Designing a nanobody against an Imm33 domain protein

The surface covered by the nanobody consisted of several strands and their neighbouring loops, with helical residues alongside, and it mixed hydrophobic side chains with acidic and basic ones. It belonged to an Imm33 domain-containing immunity protein from Ornithinimicrobium, possibly represented here by a single domain. Everything said here about structures and binding came from computational prediction, and none of it was measured.

The target sequence: MELDAARVARIYGSPLHLPDPSEMLGLAQDAREEAWPLNGLRHRPEGGACGWFVWAGEELSADPDFFRPVHVGHLATRCPSVLPYLGLAPGWRFLIAPGYEDVWCDPSLLSPVVRRW

The starting nanobody, 124 residues long: QVQLQESGGGLVQAGESLRLSCAASGGNLRYFNSGWFRQAPGKEREFVASITGVKGKTYAMDFVKGRFTISRDNSKNTLYLQMNSLKPEDTAVYYCAAERLGREDPSTFLADYWGQGTQVTVSS

Computed backbone of the complex, before any changes:
Amino acid sequence: MELDAARVARIYGSPLHLPDPSEMLGLAQDAREEAWPLNGLRHRPEGGACGWFVWAGEELSADPDFFRPVHVGHLATRCPSVLPYLGLAPGWRFLIAPGYEDVWCDPSLLSPVVRRW
Amino acid sequence: QVQLQESGGGLVQAGESLRLSCAASGGNLRYFNSGWFRQAPGKEREFVASITGVKGKTYAMDFVKGRFTISRDNSKNTLYLQMNSLKPEDTAVYYCAAERLGREDPSTFLADYWGQGTQVTVSS
Repeated sequence: MELDAARVARIYGSPLHLPDPSEMLGLAQDAREEAWPLNGLRHRPEGGACGWFVWAGEELSADPDFFRPVHVGHLATRCPSVLPYLGLAPGWRFLIAPGYEDVWCDPSLLSPVVRRW
Repeated sequence: QVQLQESGGGLVQAGESLRLSCAASGGNLRYFNSGWFRQAPGKEREFVASITGVKGKTYAMDFVKGRFTISRDNSKNTLYLQMNSLKPEDTAVYYCAAERLGREDPSTFLADYWGQGTQVTVSS
């Protein structure tokens, strides 16, 4: 899956920023492989967090319990389809579903850090 | 890159109906919030109606409620605005717009993509 992450970063023109499997990311409680679409955004890494936040569906919640910390290494069993996108650099986003892929850069994500968990 | 092309505008008399279409390419409207704005001469562009991506919930401003209906045909990747009981004050250029999902503040529609607009003129 790391080979697929390098391919995604190259195709979309992102620097490759692979998170360490021991780093944390924010995972929404309902996010799982079948919960399409799966949406992700990456803030700057900070304090053992790789910067990723991943959720299911179309709405992002401001509820402080919406995301829970998960080790990057555990994502392979929860949401394997997300793994190829985790090498995208801070400031990048993805939205994926069967037969659909949208990957883009959102520079506003690089403004002062906002913790989600 | 999503591209949006409006059609269906024209000249009609007050009380008549018109249906606007917005064909999307380069993206799937199911994975965007999409909607209609309008701009009358000398006025700011104003929000008219929108439909959410996956769930398809609709919103419309009070000044068009009961008269305009927004809908989407996913098989054609096309957004529609059915405009009934048209009034001269509905005269404007109508714009199709799309916004990516997952914004933290959903109370406003912040379009990432715009169409070129289609003129609607309602004569008295």

Residues are numbered sequentially along each chain, not by an antibody scheme. At the start, the binder's CDR1 lay against target Pro37, Leu95, Ala97 and Tyr100, while its CDR2 backbone hydrogen-bonded to target Glu58. In CDR3, binder Arg100 and Glu104 formed salt bridges with target Asp102 and Arg116, respectively. Each candidate was compared with its parent, the best design up to that point.

The first candidate, with asparagine in place of binder Gly102 in CDR3, scored far below the parent. The glycine had made a backbone-to-backbone hydrogen bond with target Glu58. The candidate could not be placed reliably on the target, so what the asparagine did there remained unknown.

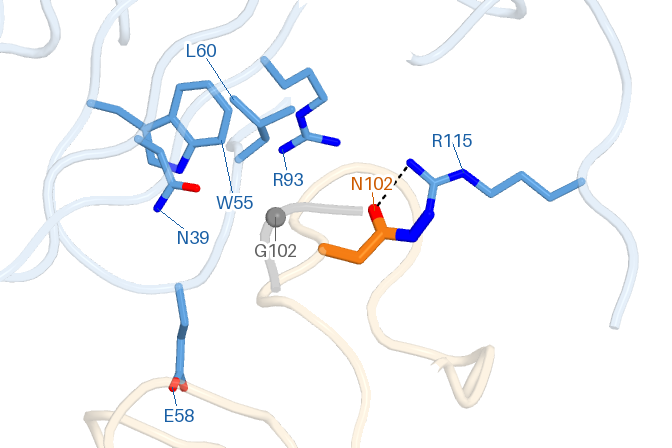
Asparagine in place of Gly102 near target Asn39, Trp55, Glu58 and Arg93, with the old side chain in gray, the new one in orange and target residues in blue. The close-ups each come from a single predicted structure, whose polar contacts are dashed; a bond that most other predictions lack is treated as absent in the text.

Arginine in place of binder Gly27 in CDR1 was predicted to impair binding. The glycine had only grazed target Tyr100, and the candidate's binding mode was uncertain. So light a contact did not explain the loss.

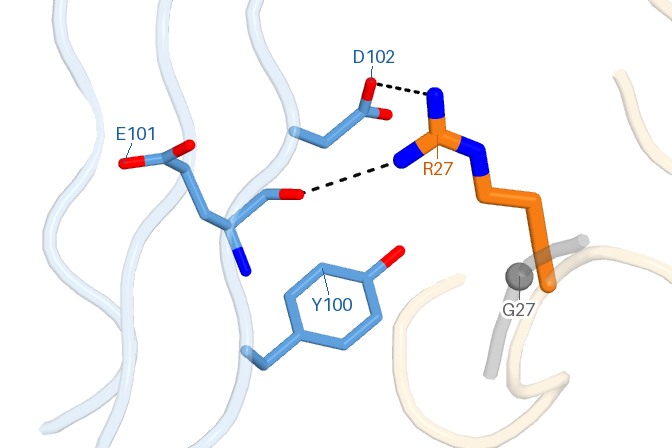
Arginine in place of Gly27, with target Tyr100, Glu101 and Asp102.

Tyrosine in place of binder Phe32 in CDR1 was predicted to be strongly deleterious. The phenylalanine had made only glancing contact with target Tyr100 and Asp102, and the mutation added just a hydroxyl group. No dependable complex emerged to show why that mattered.

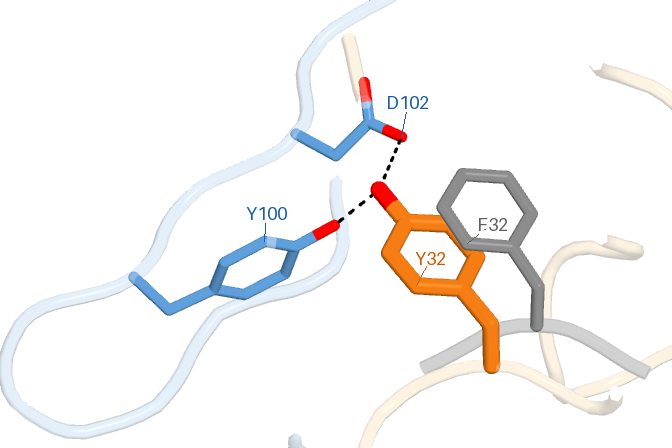
Tyrosine in place of Phe32, with target Tyr100 and Asp102.

A candidate combining tyrosine in place of binder Phe32 with aspartate in place of binder Arg100 scored far below the parent. Besides its salt bridge to target Asp102, the arginine had rested against target Trp104. Aspartate would set like charges face to face, but the placement was unreliable and the tyrosine had already been costly alone, so the aspartate's share was unknown.

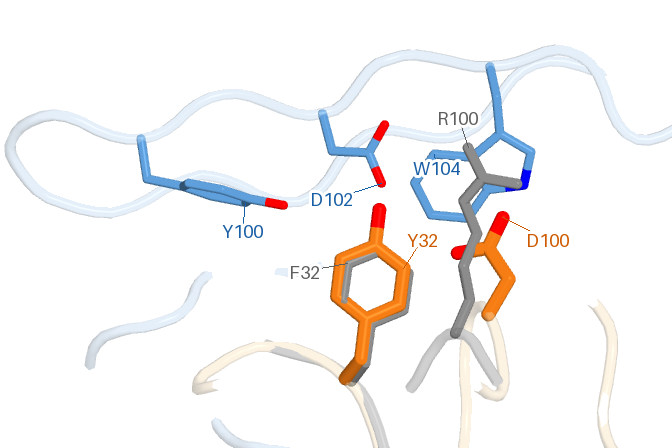
Aspartate in place of Arg100 and tyrosine in place of Phe32, overlaid on the parent's pose, with target Tyr100, Asp102 and Trp104.

Methionine in place of binder Leu101 in CDR3 was predicted to improve binding. Like the leucine, it packed against target Glu58 and Leu95 and made a backbone hydrogen bond to target Arg93. Binder Val54 also gained packing against Glu58. The flexible, unbranched side chain may have let the loops settle more closely. This candidate became the parent.

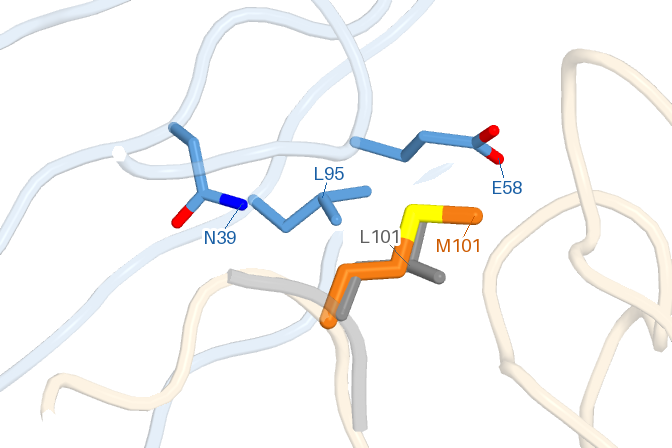
Methionine in place of Leu101, with target Asn39, Glu58 and Leu95.

Lysine in place of binder Gly102, together with serine in place of binder Glu104, was predicted to impair binding severely. In the new parent, the glycine's backbone had bonded to target Glu58 and Arg93. The glutamate had touched target Leu41 and Leu109, hydrogen-bonded to His43, and held Arg116 through packing, a backbone bond and the salt bridge. Serine would have had less reach, and lysine might have been repelled by Arg93, but no trustworthy structure tested either idea.

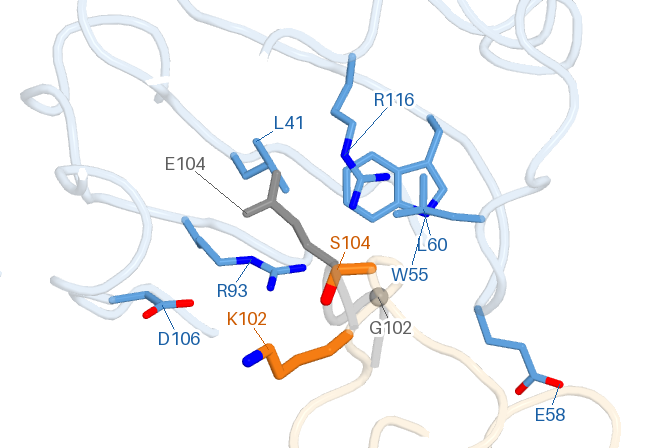
Serine in place of Glu104 and lysine in place of Gly102, with target Glu58, Leu60, Arg93 and Arg116.

With arginine in place of binder Tyr31 in CDR1 and isoleucine in place of binder Thr52 in CDR2, the next candidate scored far below the parent. The tyrosine had covered target Pro37, Leu95, Ala97 and Tyr100, a largely nonpolar patch likely to suit a ring better than a charge. Isoleucine lacked a hydroxyl to match the threonine's hydrogen bond to target Glu58. The pose was uncertain, and either mutation could have been responsible.

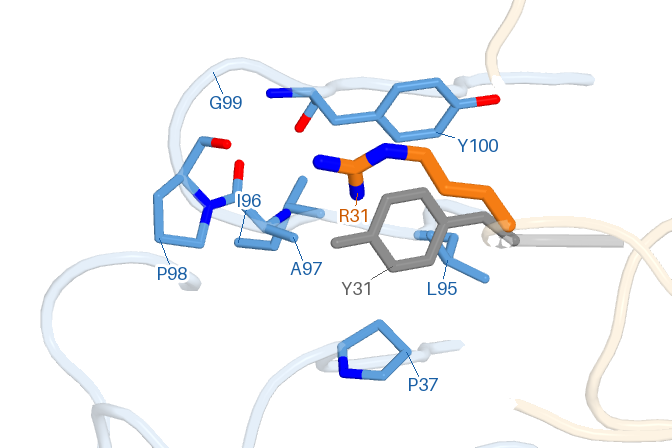
Arginine in place of Tyr31, overlaid on the parent's pose, with target Pro37, Leu95, Ala97 and Tyr100.

Isoleucine in place of binder Phe32 and serine in place of binder Thr52 were together predicted to be highly deleterious. Serine retained a hydroxyl that could in principle reach target Glu58, and the phenylalanine had hardly met the target. With no reliable complex, the contacts left this result unexplained.

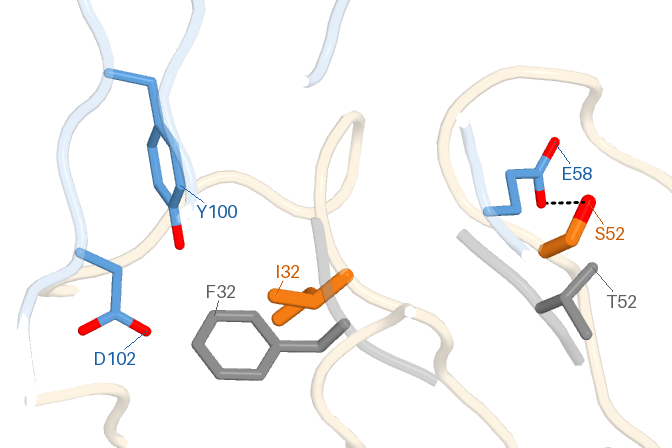
Serine in place of Thr52 and isoleucine in place of Phe32, with target Glu58, Tyr100 and Asp102.

Aspartate in place of binder Phe32, paired with tyrosine in place of binder Gly102, scored far below the parent. The first mutation brought a negative charge near target Asp102, and the second put a large ring where the backbone had met target Glu58 and Arg93. Repulsion and crowding were both plausible, though the binder's position was unresolved.

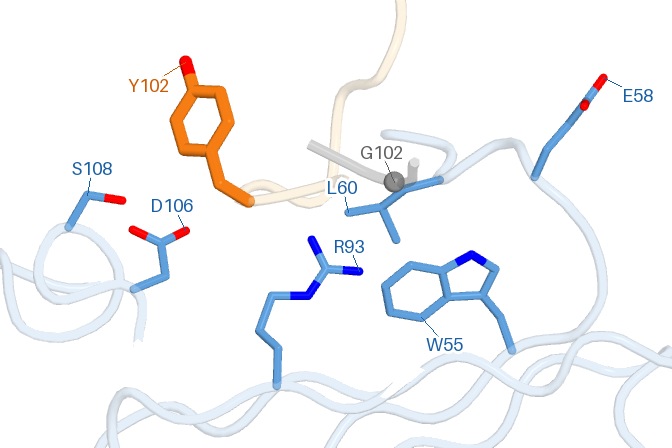
Tyrosine in place of Gly102, overlaid on the parent's pose, with target Trp55, Glu58, Leu60 and Arg93.

Phenylalanine in place of binder Tyr31 and asparagine in place of binder Met101 were predicted to impair binding greatly. Phenylalanine kept the ring that had covered the nonpolar patch but lost the hydroxyl. Asparagine was shorter and more polar than the methionine that had lain against target Leu95 and Glu58. Lost packing was a possible cause, but the pose was doubtful and the two effects could not be separated.

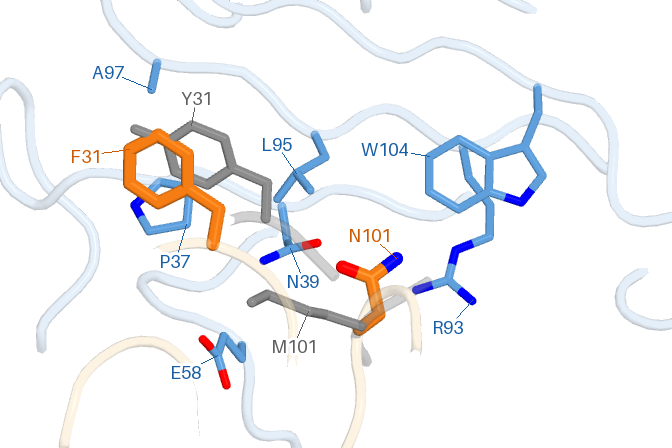
Phenylalanine in place of Tyr31 and asparagine in place of Met101, with target Pro37, Glu58, Leu95 and Ala97.

A candidate carrying histidine in place of binder Gly53 in CDR2 and tyrosine in place of binder Gly102 scored far below the parent. Both glycines had bonded to target Glu58 through their backbones. Two added rings may have obstructed that close approach, although no convincing complex was obtained.

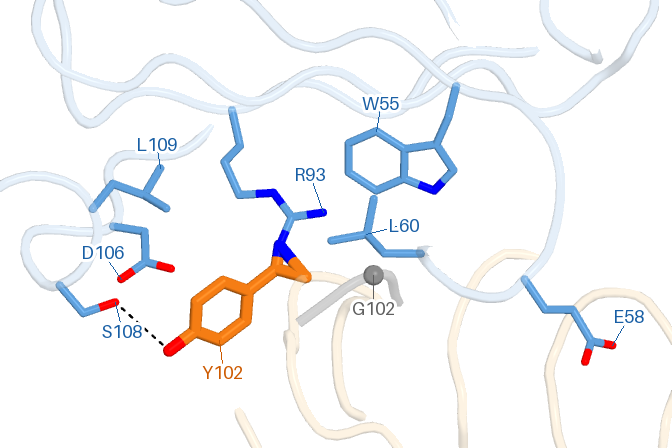
Tyrosine in place of Gly102, with target Trp55, Glu58, Leu60 and Arg93.

Serine in place of binder Gly53, with tyrosine in place of binder Arg100, was predicted to be strongly deleterious. Tyrosine could not reproduce the salt bridge to target Asp102, and serine may have disturbed the backbone bond to target Glu58. The binding mode was again uncertain, and neither mutation was tested alone.

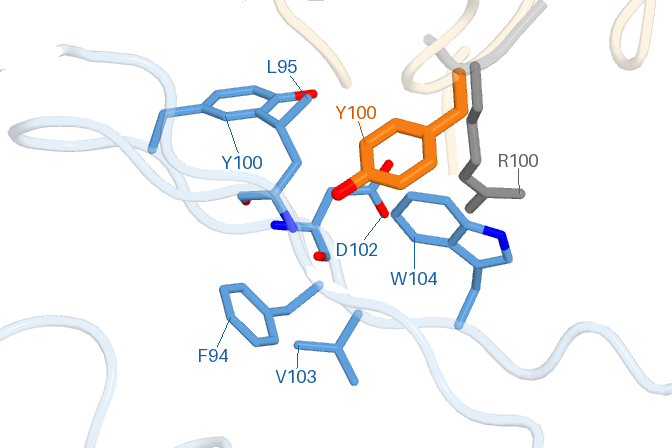
Tyrosine in place of Arg100, overlaid on the parent's pose, with target Leu95, Asp102 and Trp104.

Asparagine in place of binder Gly102, combined with leucine in place of binder Glu104, scored above the parent. The asparagine hydrogen-bonded to target Asn39 and Trp55 and to the backbones of Gly57, Glu59 and Leu60, as befits an amide that can both donate and accept. It also packed against Trp55, Glu58 and Glu59 and kept the backbone bond to Arg93, though not the one to Glu58. The leucine gave up the salt bridge and the His43 bond, but lay against target Leu109 and kept the backbone bond to Arg116. Binder Met101 lost its bond to Arg93.

The same asparagine had scored far lower on its own in the starting design, so it apparently depended on Leu104, Met101 or both. The pair was carried forward.

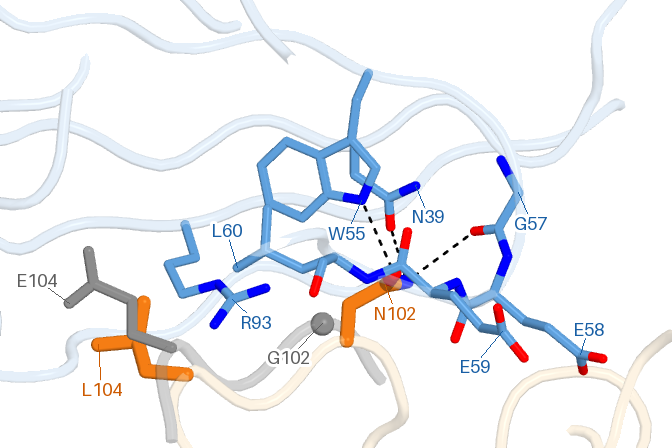
Asparagine in place of Gly102 and leucine in place of Glu104, with target Asn39, Trp55, Gly57, Glu59 and Leu60.

Arginine in place of binder Gly27 and methionine in place of binder Ser34, both in CDR1, were predicted to be beneficial. The arginine formed a salt bridge with target Asp102, while position 34 had no lasting target contact before or after. Binder Asn28 and Arg30 gained contacts with target Tyr100, and binder Thr52 with target Glu58, but Met101 lost its packing against target Leu95. Since this arginine had scored lower alone, it may have needed Met34 or the altered CDR3. This candidate became the parent.

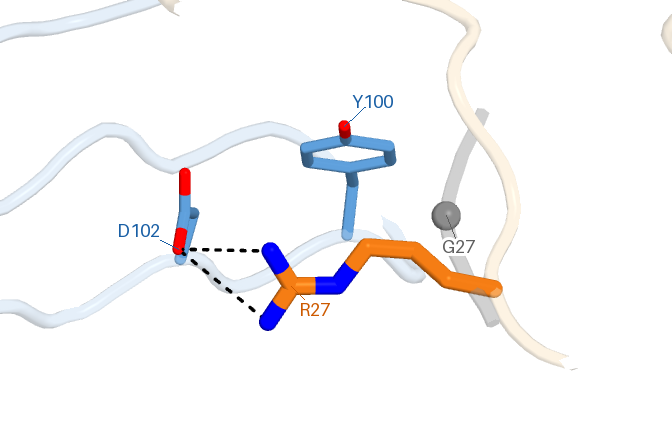
Arginine in place of Gly27, with target Tyr100 and Asp102.

Tryptophan in place of binder Phe32 was predicted to be neutral. It hydrogen-bonded to target Tyr100, which the phenylalanine had only brushed, but the extra bond brought no clear gain, and the parent was retained.

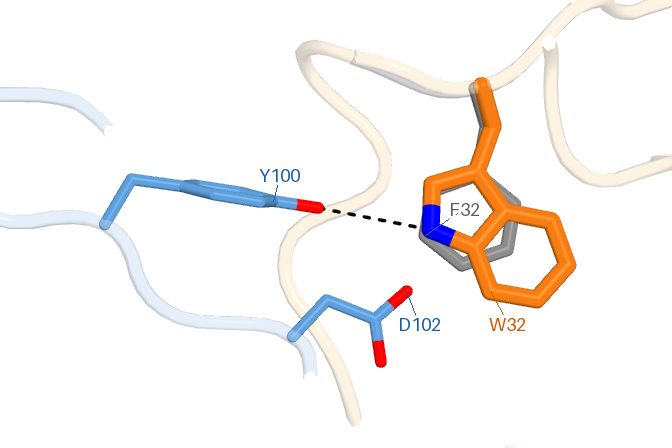
Tryptophan in place of Phe32, with target Tyr100 and Asp102.

The best design therefore carried Arg27, Met34, Met101, Asn102 and Leu104. It scored far above the starting nanobody, and its interface was predicted with confidence.

Its sequence: QVQLQESGGGLVQAGESLRLSCAASGRNLRYFNMGWFRQAPGKEREFVASITGVKGKTYAMDFVKGRFTISRDNSKNTLYLQMNSLKPEDTAVYYCAAERMNRLDPSTFLADYWGQGTQVTVSS

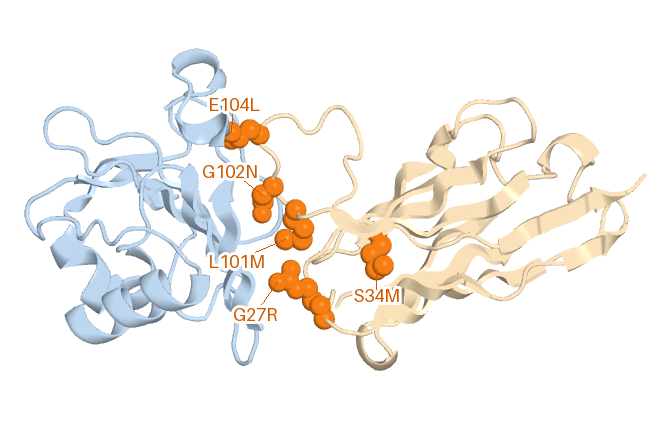
The whole final complex, with the target in pale blue, the binder in pale orange and the side chains that differ from the start as orange spheres.

Overall, the predictions favored a binder that surrounded target Glu58, using the Thr52 hydroxyl, the backbones of Val54 and Lys55, and methionine at position 101, with binder Lys57 pairing with target Glu59. They favored arginines at binder positions 27 and 100 facing target Asp102, and tyrosine at 31 over the Pro37 and Leu95 patch. In CDR3, a small amide at 102 linked target Asn39, Trp55 and the nearby loop backbone, while leucine at 104 met target Leu109, Val114 and Trp117. Arg27 and Asn102 were favored only in combination with other mutations.

The predictions argued against tyrosine at binder position 32 and, less certainly because the mutations came in pairs, against isoleucine or aspartate there, lysine or tyrosine at 102, a short polar residue at 101, and replacing Tyr31, Thr52, Gly53 or Arg100.